# Reshaping a minibinder against a phosphopantetheine attachment site

We began with a helical minibinder of 94 residues, set against a phosphopantetheine attachment site from Amycolatopsis.

Target: MSEKTAVTPAELRAFVVDHVARTTGLPAGEVDPAQPISALGVDSVHAIDLVVACERFLGRPVPDDLLWRALSIDAMVEQLTGGQG

Starting design: SKEEEREKLEKVLTAAANIFIAGILSAPEEVKKRLIRIFLKIDDEQPEILFLFFKNLFKREAKKHGIDVSVKELQKHFPTVVKISKKKLQRLAQ

Structure prediction before any mutation:
């Protein structure tokens, strides 16, 4: 199914939380989107895998260095949705 | 001797660099290429942030290979491990 052009911040956050939960083994409810992603146990390989997954979900390129600049899931979502929250 | 202790430390830090490289090289092809590109561009500007992600990778890879290098020693010498790792990855990218 092809992506629509209007992925909301809430939809992206849910996607990222779910991806991180699968990567770390945490229940999704325990993935705090305000915490630094590295503190949740995400390693550098998993971090880039998340970037690739976000590209596929959004249907557009995501910068490789996003995670170094946007340390939390909330910050990633803000950066990827154009600062619209 | 001091020279023997320095050589022992260099061997340990080289082993740590090889562990990071092994973890990177075992990633799926697209992830691997992007990680190599990121790592080759590392400078001193964000070493602590990078250490947090690479610490998690080191733990996973060291455990997999039965290698016991303390996280505290790795953190103390992380800039050196990064330099060694960058040189090795630069040769591979040629």
């Amino acid at each position: 199914m092809s992506e629509k052009t209007a992925v909301t911040p809430a939809e992206l956050r849910a996607f990222v939380v779910d991806h991180v939960a699968r990567t770390t083994g945490l229940p999704a409810g325990e993935v705090d989107p305000a915490q630094p992603i590295s503190a949740l146990g995400v390693d550098s390989v998993h971090a880039i895998d998340l970037v690739v997954a976000c590209e596929r979900f959004l249907g557009r390129p995501v910068p490789d260095d996003l995670l170094w600049r946007a340390l939390s899931i909330d910050a990633m979502v803000e950066q990827l949705t154009g600062g619209q929250g | 001797s001091k020279e023997e202790e320095r050589e022992k430390l260099e061997k340990v830090l080289t082993a740590a660099a090889n562990i990071f490289i092994a973890g990177i090289l075992s990633a799926p092809e697209e992830v691997k290429k992007r990680l190599i590109r990121i790592f080759l561009k590392i400078d001193d500007e964000q070493p602590e942030i990078l250490f947090l992600f690479f610490k998690n990778l080191f733990k996973r890879e060291a455990k997999k290979h039965g290698i016991d290098v303390s996280v505290k020693e790795l953190q103390k010498h992380f800039p050196t491990v990064v330099k060694i790792s960058k040189k090795k990855l630069q040769r591979l990218a040629q």

The binder's second helix lay along target V45, I48 and V52, with arginines reaching the acidic E55 and D64. Its third helix covered the target's stretch from I37 to A47 and extended to W68. All the structures and binding outcomes here were computed, not measured.

## I38→L/F54→L

In the first design, the substitutions fell on binder I38, which touched target I48, D64 and W68, and F54, which touched S44. Predicted affinity stood about level with that of the parent sequence, which we kept. L38 traded target I48 for D65, and L54 only grazed S44. Similar greasy side chains seemed tolerable in this pose.

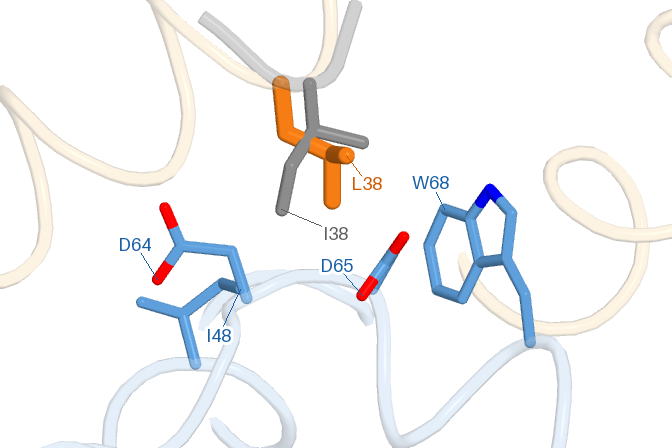
I38→L beside target I48, D64, D65 and W68, with the old side chain gray, the new one orange and target residues blue. Dashes in these pictures mark polar contacts in a single prediction; the description keeps to bonds found in a majority of the models.

## E30→L/R34→G

Binder E30 paired with target R56, while R34 bridged E55 and D64 and hydrogen-bonded to the V62 backbone. This variant was predicted to be a far worse binder. No reliable pose emerged. Neither replacement can form a salt bridge, and glycine may also have weakened the helix.

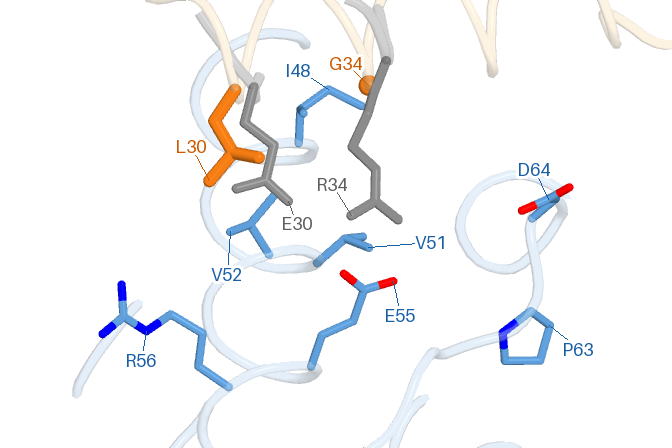
R34→G and E30→L near target E55, R56 and D64.

## L35→K/L52→E/R60→K

Binder L35 rested on target S44, V45 and I48, L52 brushed S38, and R60 paired with D43. Grafting these substitutions on greatly improved the modelled grip, and this became the parent sequence.

K35 still lay against target I48 but now formed a salt bridge with D49, a natural pairing for a long carbon chain with a charged tip. E52 and K60 kept their predecessors' contacts. Binder F20 joined in on target S44, V45 and I48, while binder A27, E30 and V31 gave up some packing. The bridge and the recruited ring plausibly helped, though no substitution was tested alone.

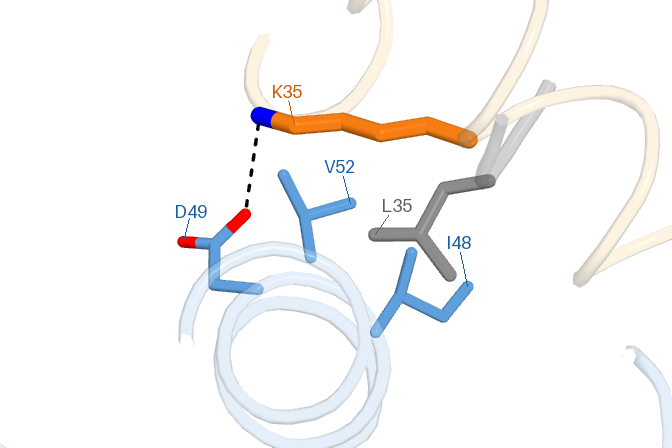
L35→K beside target I48, D49 and V52, with the old binder laid onto the new pose.

## I42→V/E52→K/F53→R

Binder I42 touched target L67 and W68, and E52 skimmed S38. F53 nestled among target I37, S38, V42, D43, S44, A47 and L67. Given these substitutions, we would expect sharply diminished binding. The placement became uncertain, perhaps because a charge had entered the largely nonpolar hollow around F53.

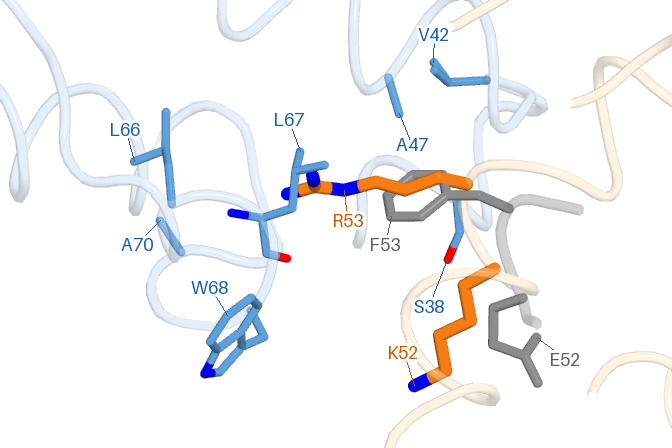
F53→R and E52→K near target S38, V42, A47 and L67, laid onto the earlier pose.

## E45→A/F54→L/L57→E

Binder E45 leaned on target W68, F54 grazed S44, and L57 lay over D43. In silico, affinity declined steeply, with no dependable pose. F54→L had been tolerated earlier, so suspicion fell on lost tryptophan packing or repulsion between the new glutamate and target D43.

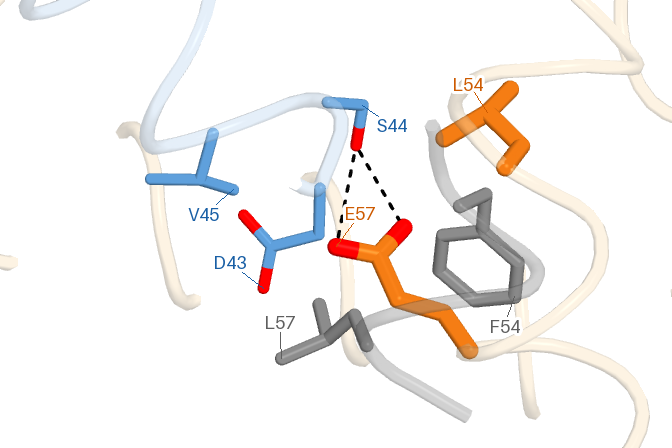
L57→E and F54→L near target D43, S44 and V45.

## K41→N/Q46→A

Binder K41 lay against target D64 and W68, and Q46 also touched W68. Bearing these substitutions, the binder was predicted to bind much less strongly. N41 hydrogen-bonded to target D64, but both shorter residues left W68. That broad ring probably benefited from long side chains across it, even polar ones.

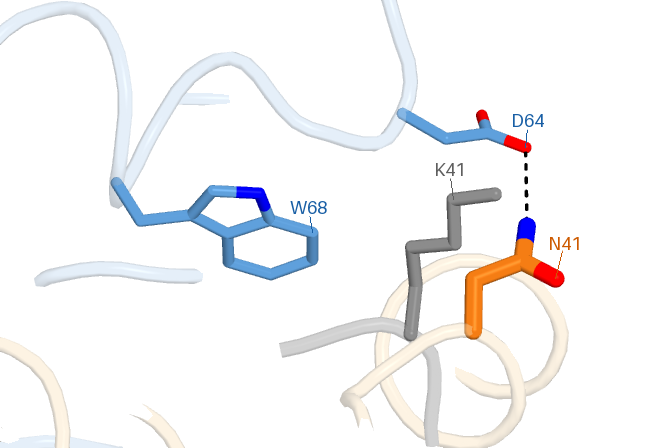
K41→N beside target D64 and W68.

## F53→L/N56→S

Binder F53 filled its hollow, and N56 hydrogen-bonded to the target backbone at S38 and V42. Computed affinity stood far below that of the parent sequence. L53 kept a backbone hydrogen bond to target S44 but lost S38, V42 and L67, while S56 lost asparagine's hydrogen bonds. Both were apparently too short, despite a new bond from binder K60 to the target's G41 backbone.

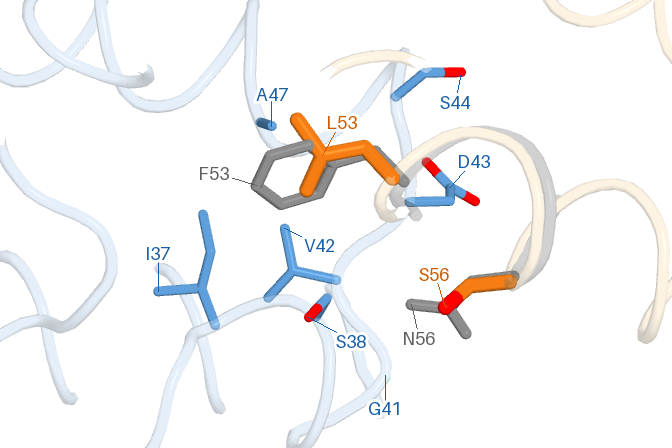
F53→L and N56→S near target I37, S38, V42 and S44.

## I19→V/R34→P/N56→L

Binder I19 just reached target V45, R34 bridged E55 and D64, and N56 held the target's backbone. The variant was a much worse binder in the prediction, and its position was unresolved. Proline disrupts helices and leucine's side chain cannot hydrogen-bond, so either could have been responsible.

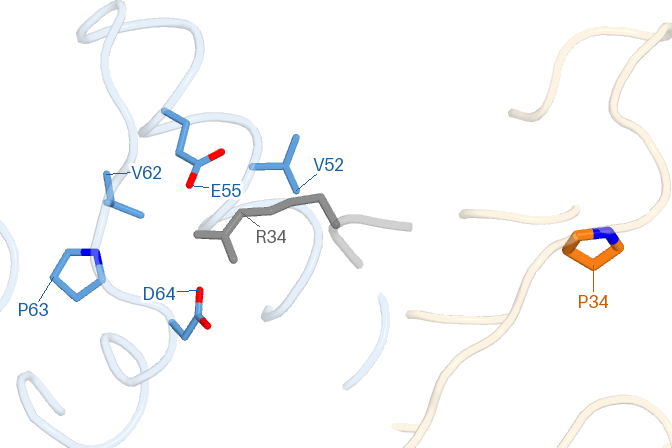
R34→P near target E55, V62 and D64, laid onto the earlier pose.

## F53→P/L57→M

Binder F53 offered both its ring and a backbone hydrogen bond to target S44, while L57 covered D43. These substitutions severely loosened the predicted grip. No trustworthy pose remained. Proline, which removes the ring and strains a helix, seemed a likelier cause than the mild change to methionine.

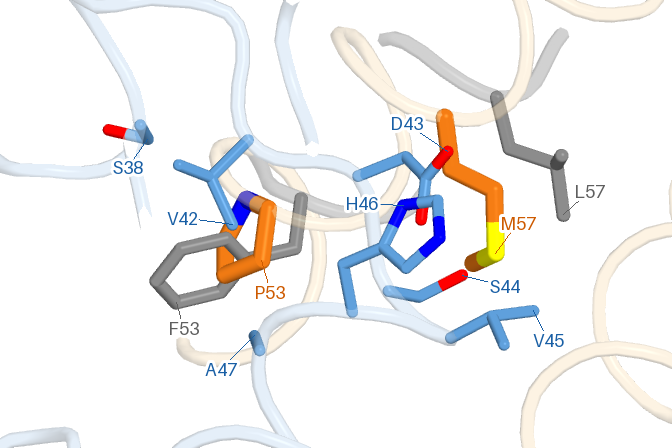
F53→P and L57→M near target V42, D43 and S44, laid onto the earlier pose.

## F20→Y/I42→V/K60→L

Binder F20 covered target S44, V45 and I48, I42 touched L67 and W68, and K60 paired with D43. Here the expected binding was greatly diminished. On the target, Y20 lost I48, the new valine lost W68, and L60 had no charge to offer D43. Any of these losses could have mattered.

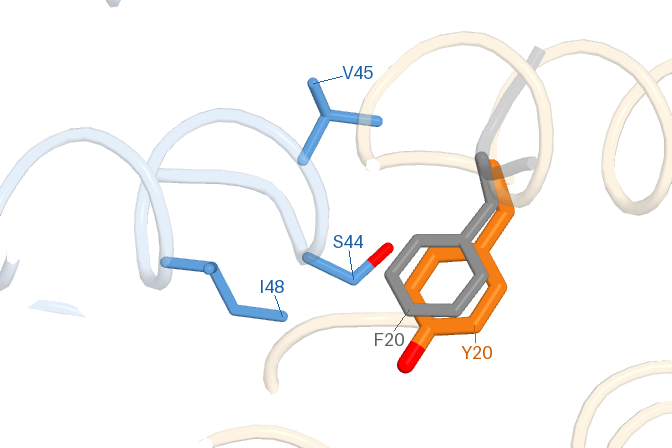
F20→Y beside target S44, V45 and I48.

## I38→L/Q46→L/F54→G

Binder I38 now sat on target I48 and V51, Q46 on W68, and F54 at the edge of S44. In silico, affinity fell far below the parent sequence's. With no convincing pose to inspect, one guess was that glycine destabilized the third helix.

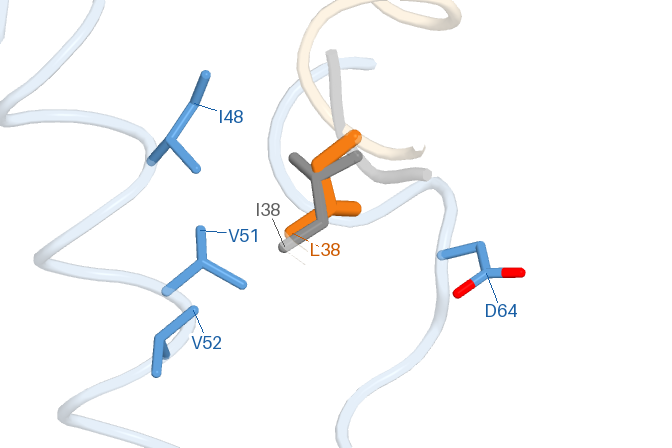
I38→L near target I48, V51, V52 and D64.

## I19→V/E73→D

Binder I19 made only glancing contact with target V45, and E73, on the fourth helix, had no lasting partner on the target. With these substitutions, the binder was predicted to bind more strongly, and it became the parent sequence. V19 still skimmed target V45 and D73 stayed clear of the interface, so the contacts did not explain the gain.

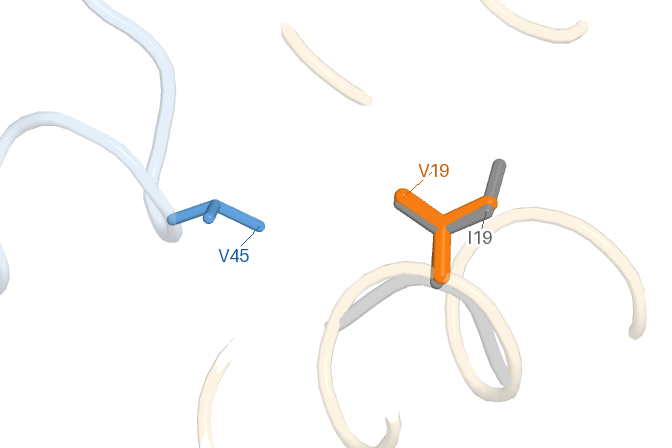
I19→V beside target V45.

## F53→L/L57→V

Binder F53 still occupied its hollow, with L57 over target D43. Modelled affinity stood far below that of the parent sequence, and no pose was secure. Leucine probably underfilled the hollow again, and valine suits helices less well than the leucine it replaced.

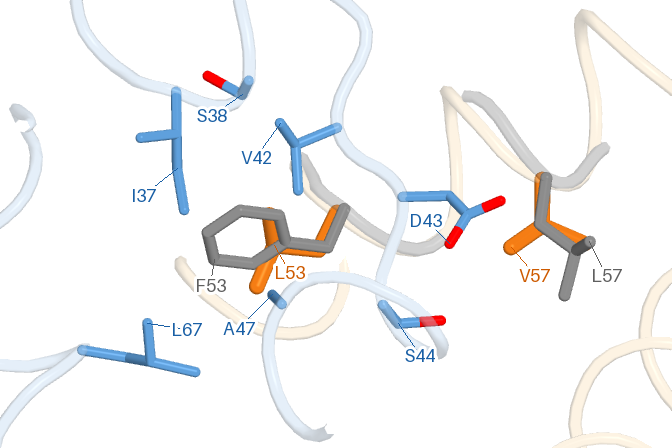
F53→L and L57→V near target I37, V42, D43 and L67.

## I42→E/K60→R

Binder I42 packed against target L67 and W68, and K60 bridged to D43. The variant was computed to be a worse binder. R60 preserved the bridge, whereas E42 lost target L67 and scarcely reached W68. That pointed toward the cost of putting an acid on a greasy patch.

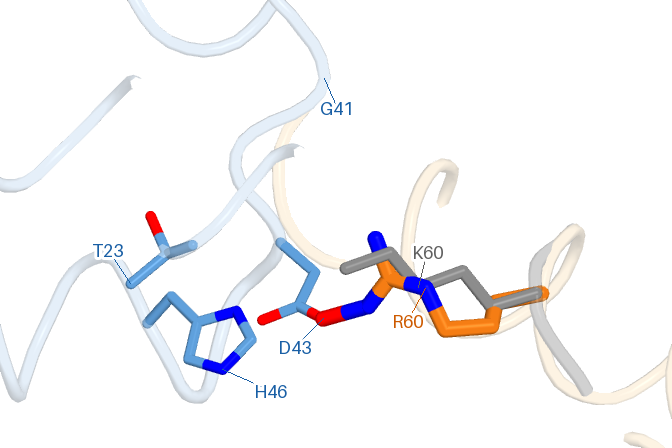
K60→R near target T23, G41, D43 and H46.

## I42→F/Q46→K

Both binder I42 and Q46 touched target W68, with I42 also meeting L67. Grafting on this pair greatly loosened the predicted grip and left the pose in doubt. Extra bulk or a new charge may have disturbed the fit around the tryptophan.

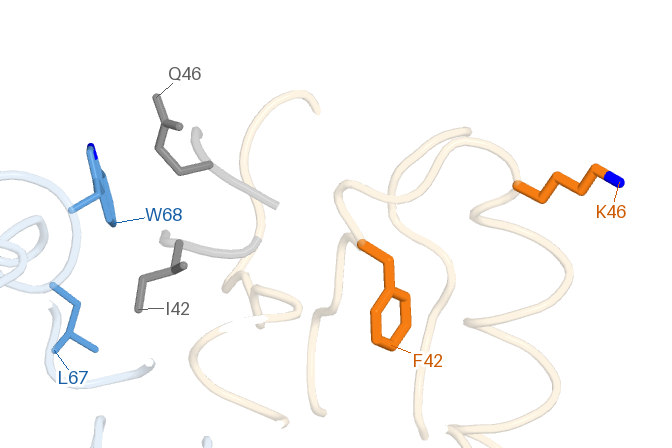
I42→F and Q46→K near target L67 and W68, laid onto the earlier pose.

## R37→Y/E45→Y/F53→L

Binder R37 paired with target D64, E45 rested on W68, and F53 sat in its hollow. Given these substitutions, we would expect much weaker binding. No clear arrangement emerged. Losing arginine's charge probably compounded the smaller side chain at binder position 53.

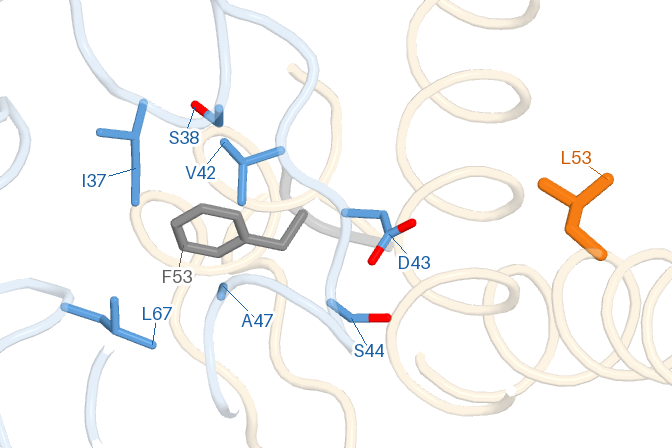
F53→L near target I37, V42, A47 and L67, laid onto the earlier pose.

## I38→L/F78→L

Binder I38 touched target I48 and V51, while F78 had no consistent target contact. In silico, affinity declined relative to the parent sequence. L38 kept both partners and added target D64, and binder I24 reached target I48, so the contacts gave no obvious reason. Shrinking F78 might have affected the binder's own packing.

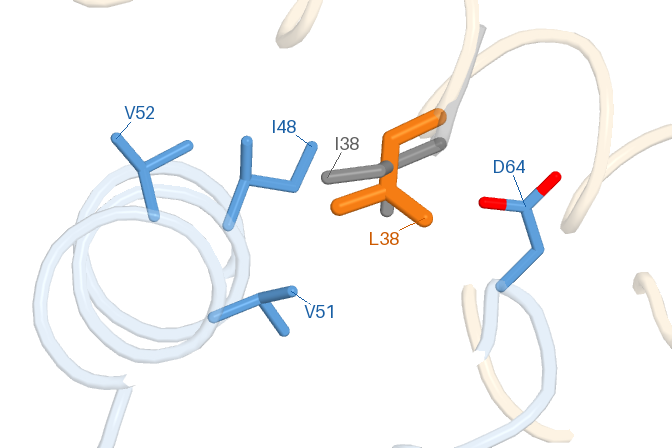
I38→L beside target I48, V51, V52 and D64.

## F20→T/K41→A/I42→F

Binder F20 covered target S44, V45 and I48, K41 spanned D64 and W68, and I42 met L67 and W68. So substituted, the binder was predicted to bind far less strongly. F42 retained both partners, but T20 kept only target V45 and A41 merely brushed D64. Binder F53 and N56 also lost packing against target V42. The smaller side chains likely left too much surface uncovered.

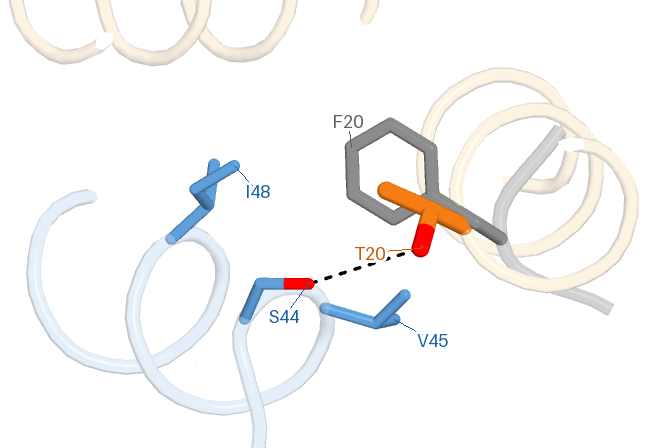
F20→T beside target S44, V45 and I48.

## What this target wants

The best design carried L35→K/L52→E/R60→K and I19→V/E73→D. It had a confidently modelled interface and was predicted to bind far better than the start.

Final design: SKEEEREKLEKVLTAAANVFIAGILSAPEEVKKRKIRIFLKIDDEQPEILFEFFKNLFKKEAKKHGIDVSVKDLQKHFPTVVKISKKKLQRLAQ

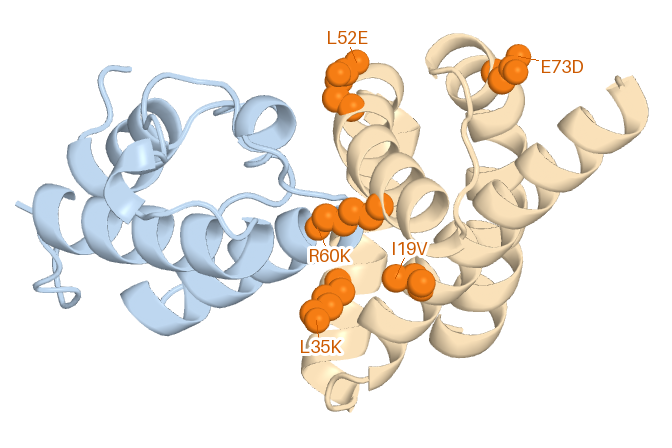
The final complex, with the target pale blue, the binder pale orange and side chains that differ from the start as orange spheres.

Because substitutions always came in groups, the lessons for single positions remain inferences. The predictions favor phenylalanine at binder position 53, filling the hollow between target I37, V42, A47 and L67, and at position 20, over V45 and I48. They favor isoleucine at binder positions 38 and 42, on target I48 and L67 respectively, with the long binder side chains K41, E45 and Q46 around target W68.

Around that packing, they favor positive charges facing the target's acids: binder R34 at E55 and D64, K35 at D49, R37 at D64, and K60 at D43. Binder N56 adds hydrogen bonds to the target's backbone.

The predictions argue against shrinking the rings at binder positions 20 and 53, uncovering target W68, removing those positive charges, placing acids against target D43 or L67, and putting proline or glycine into the contacting helices.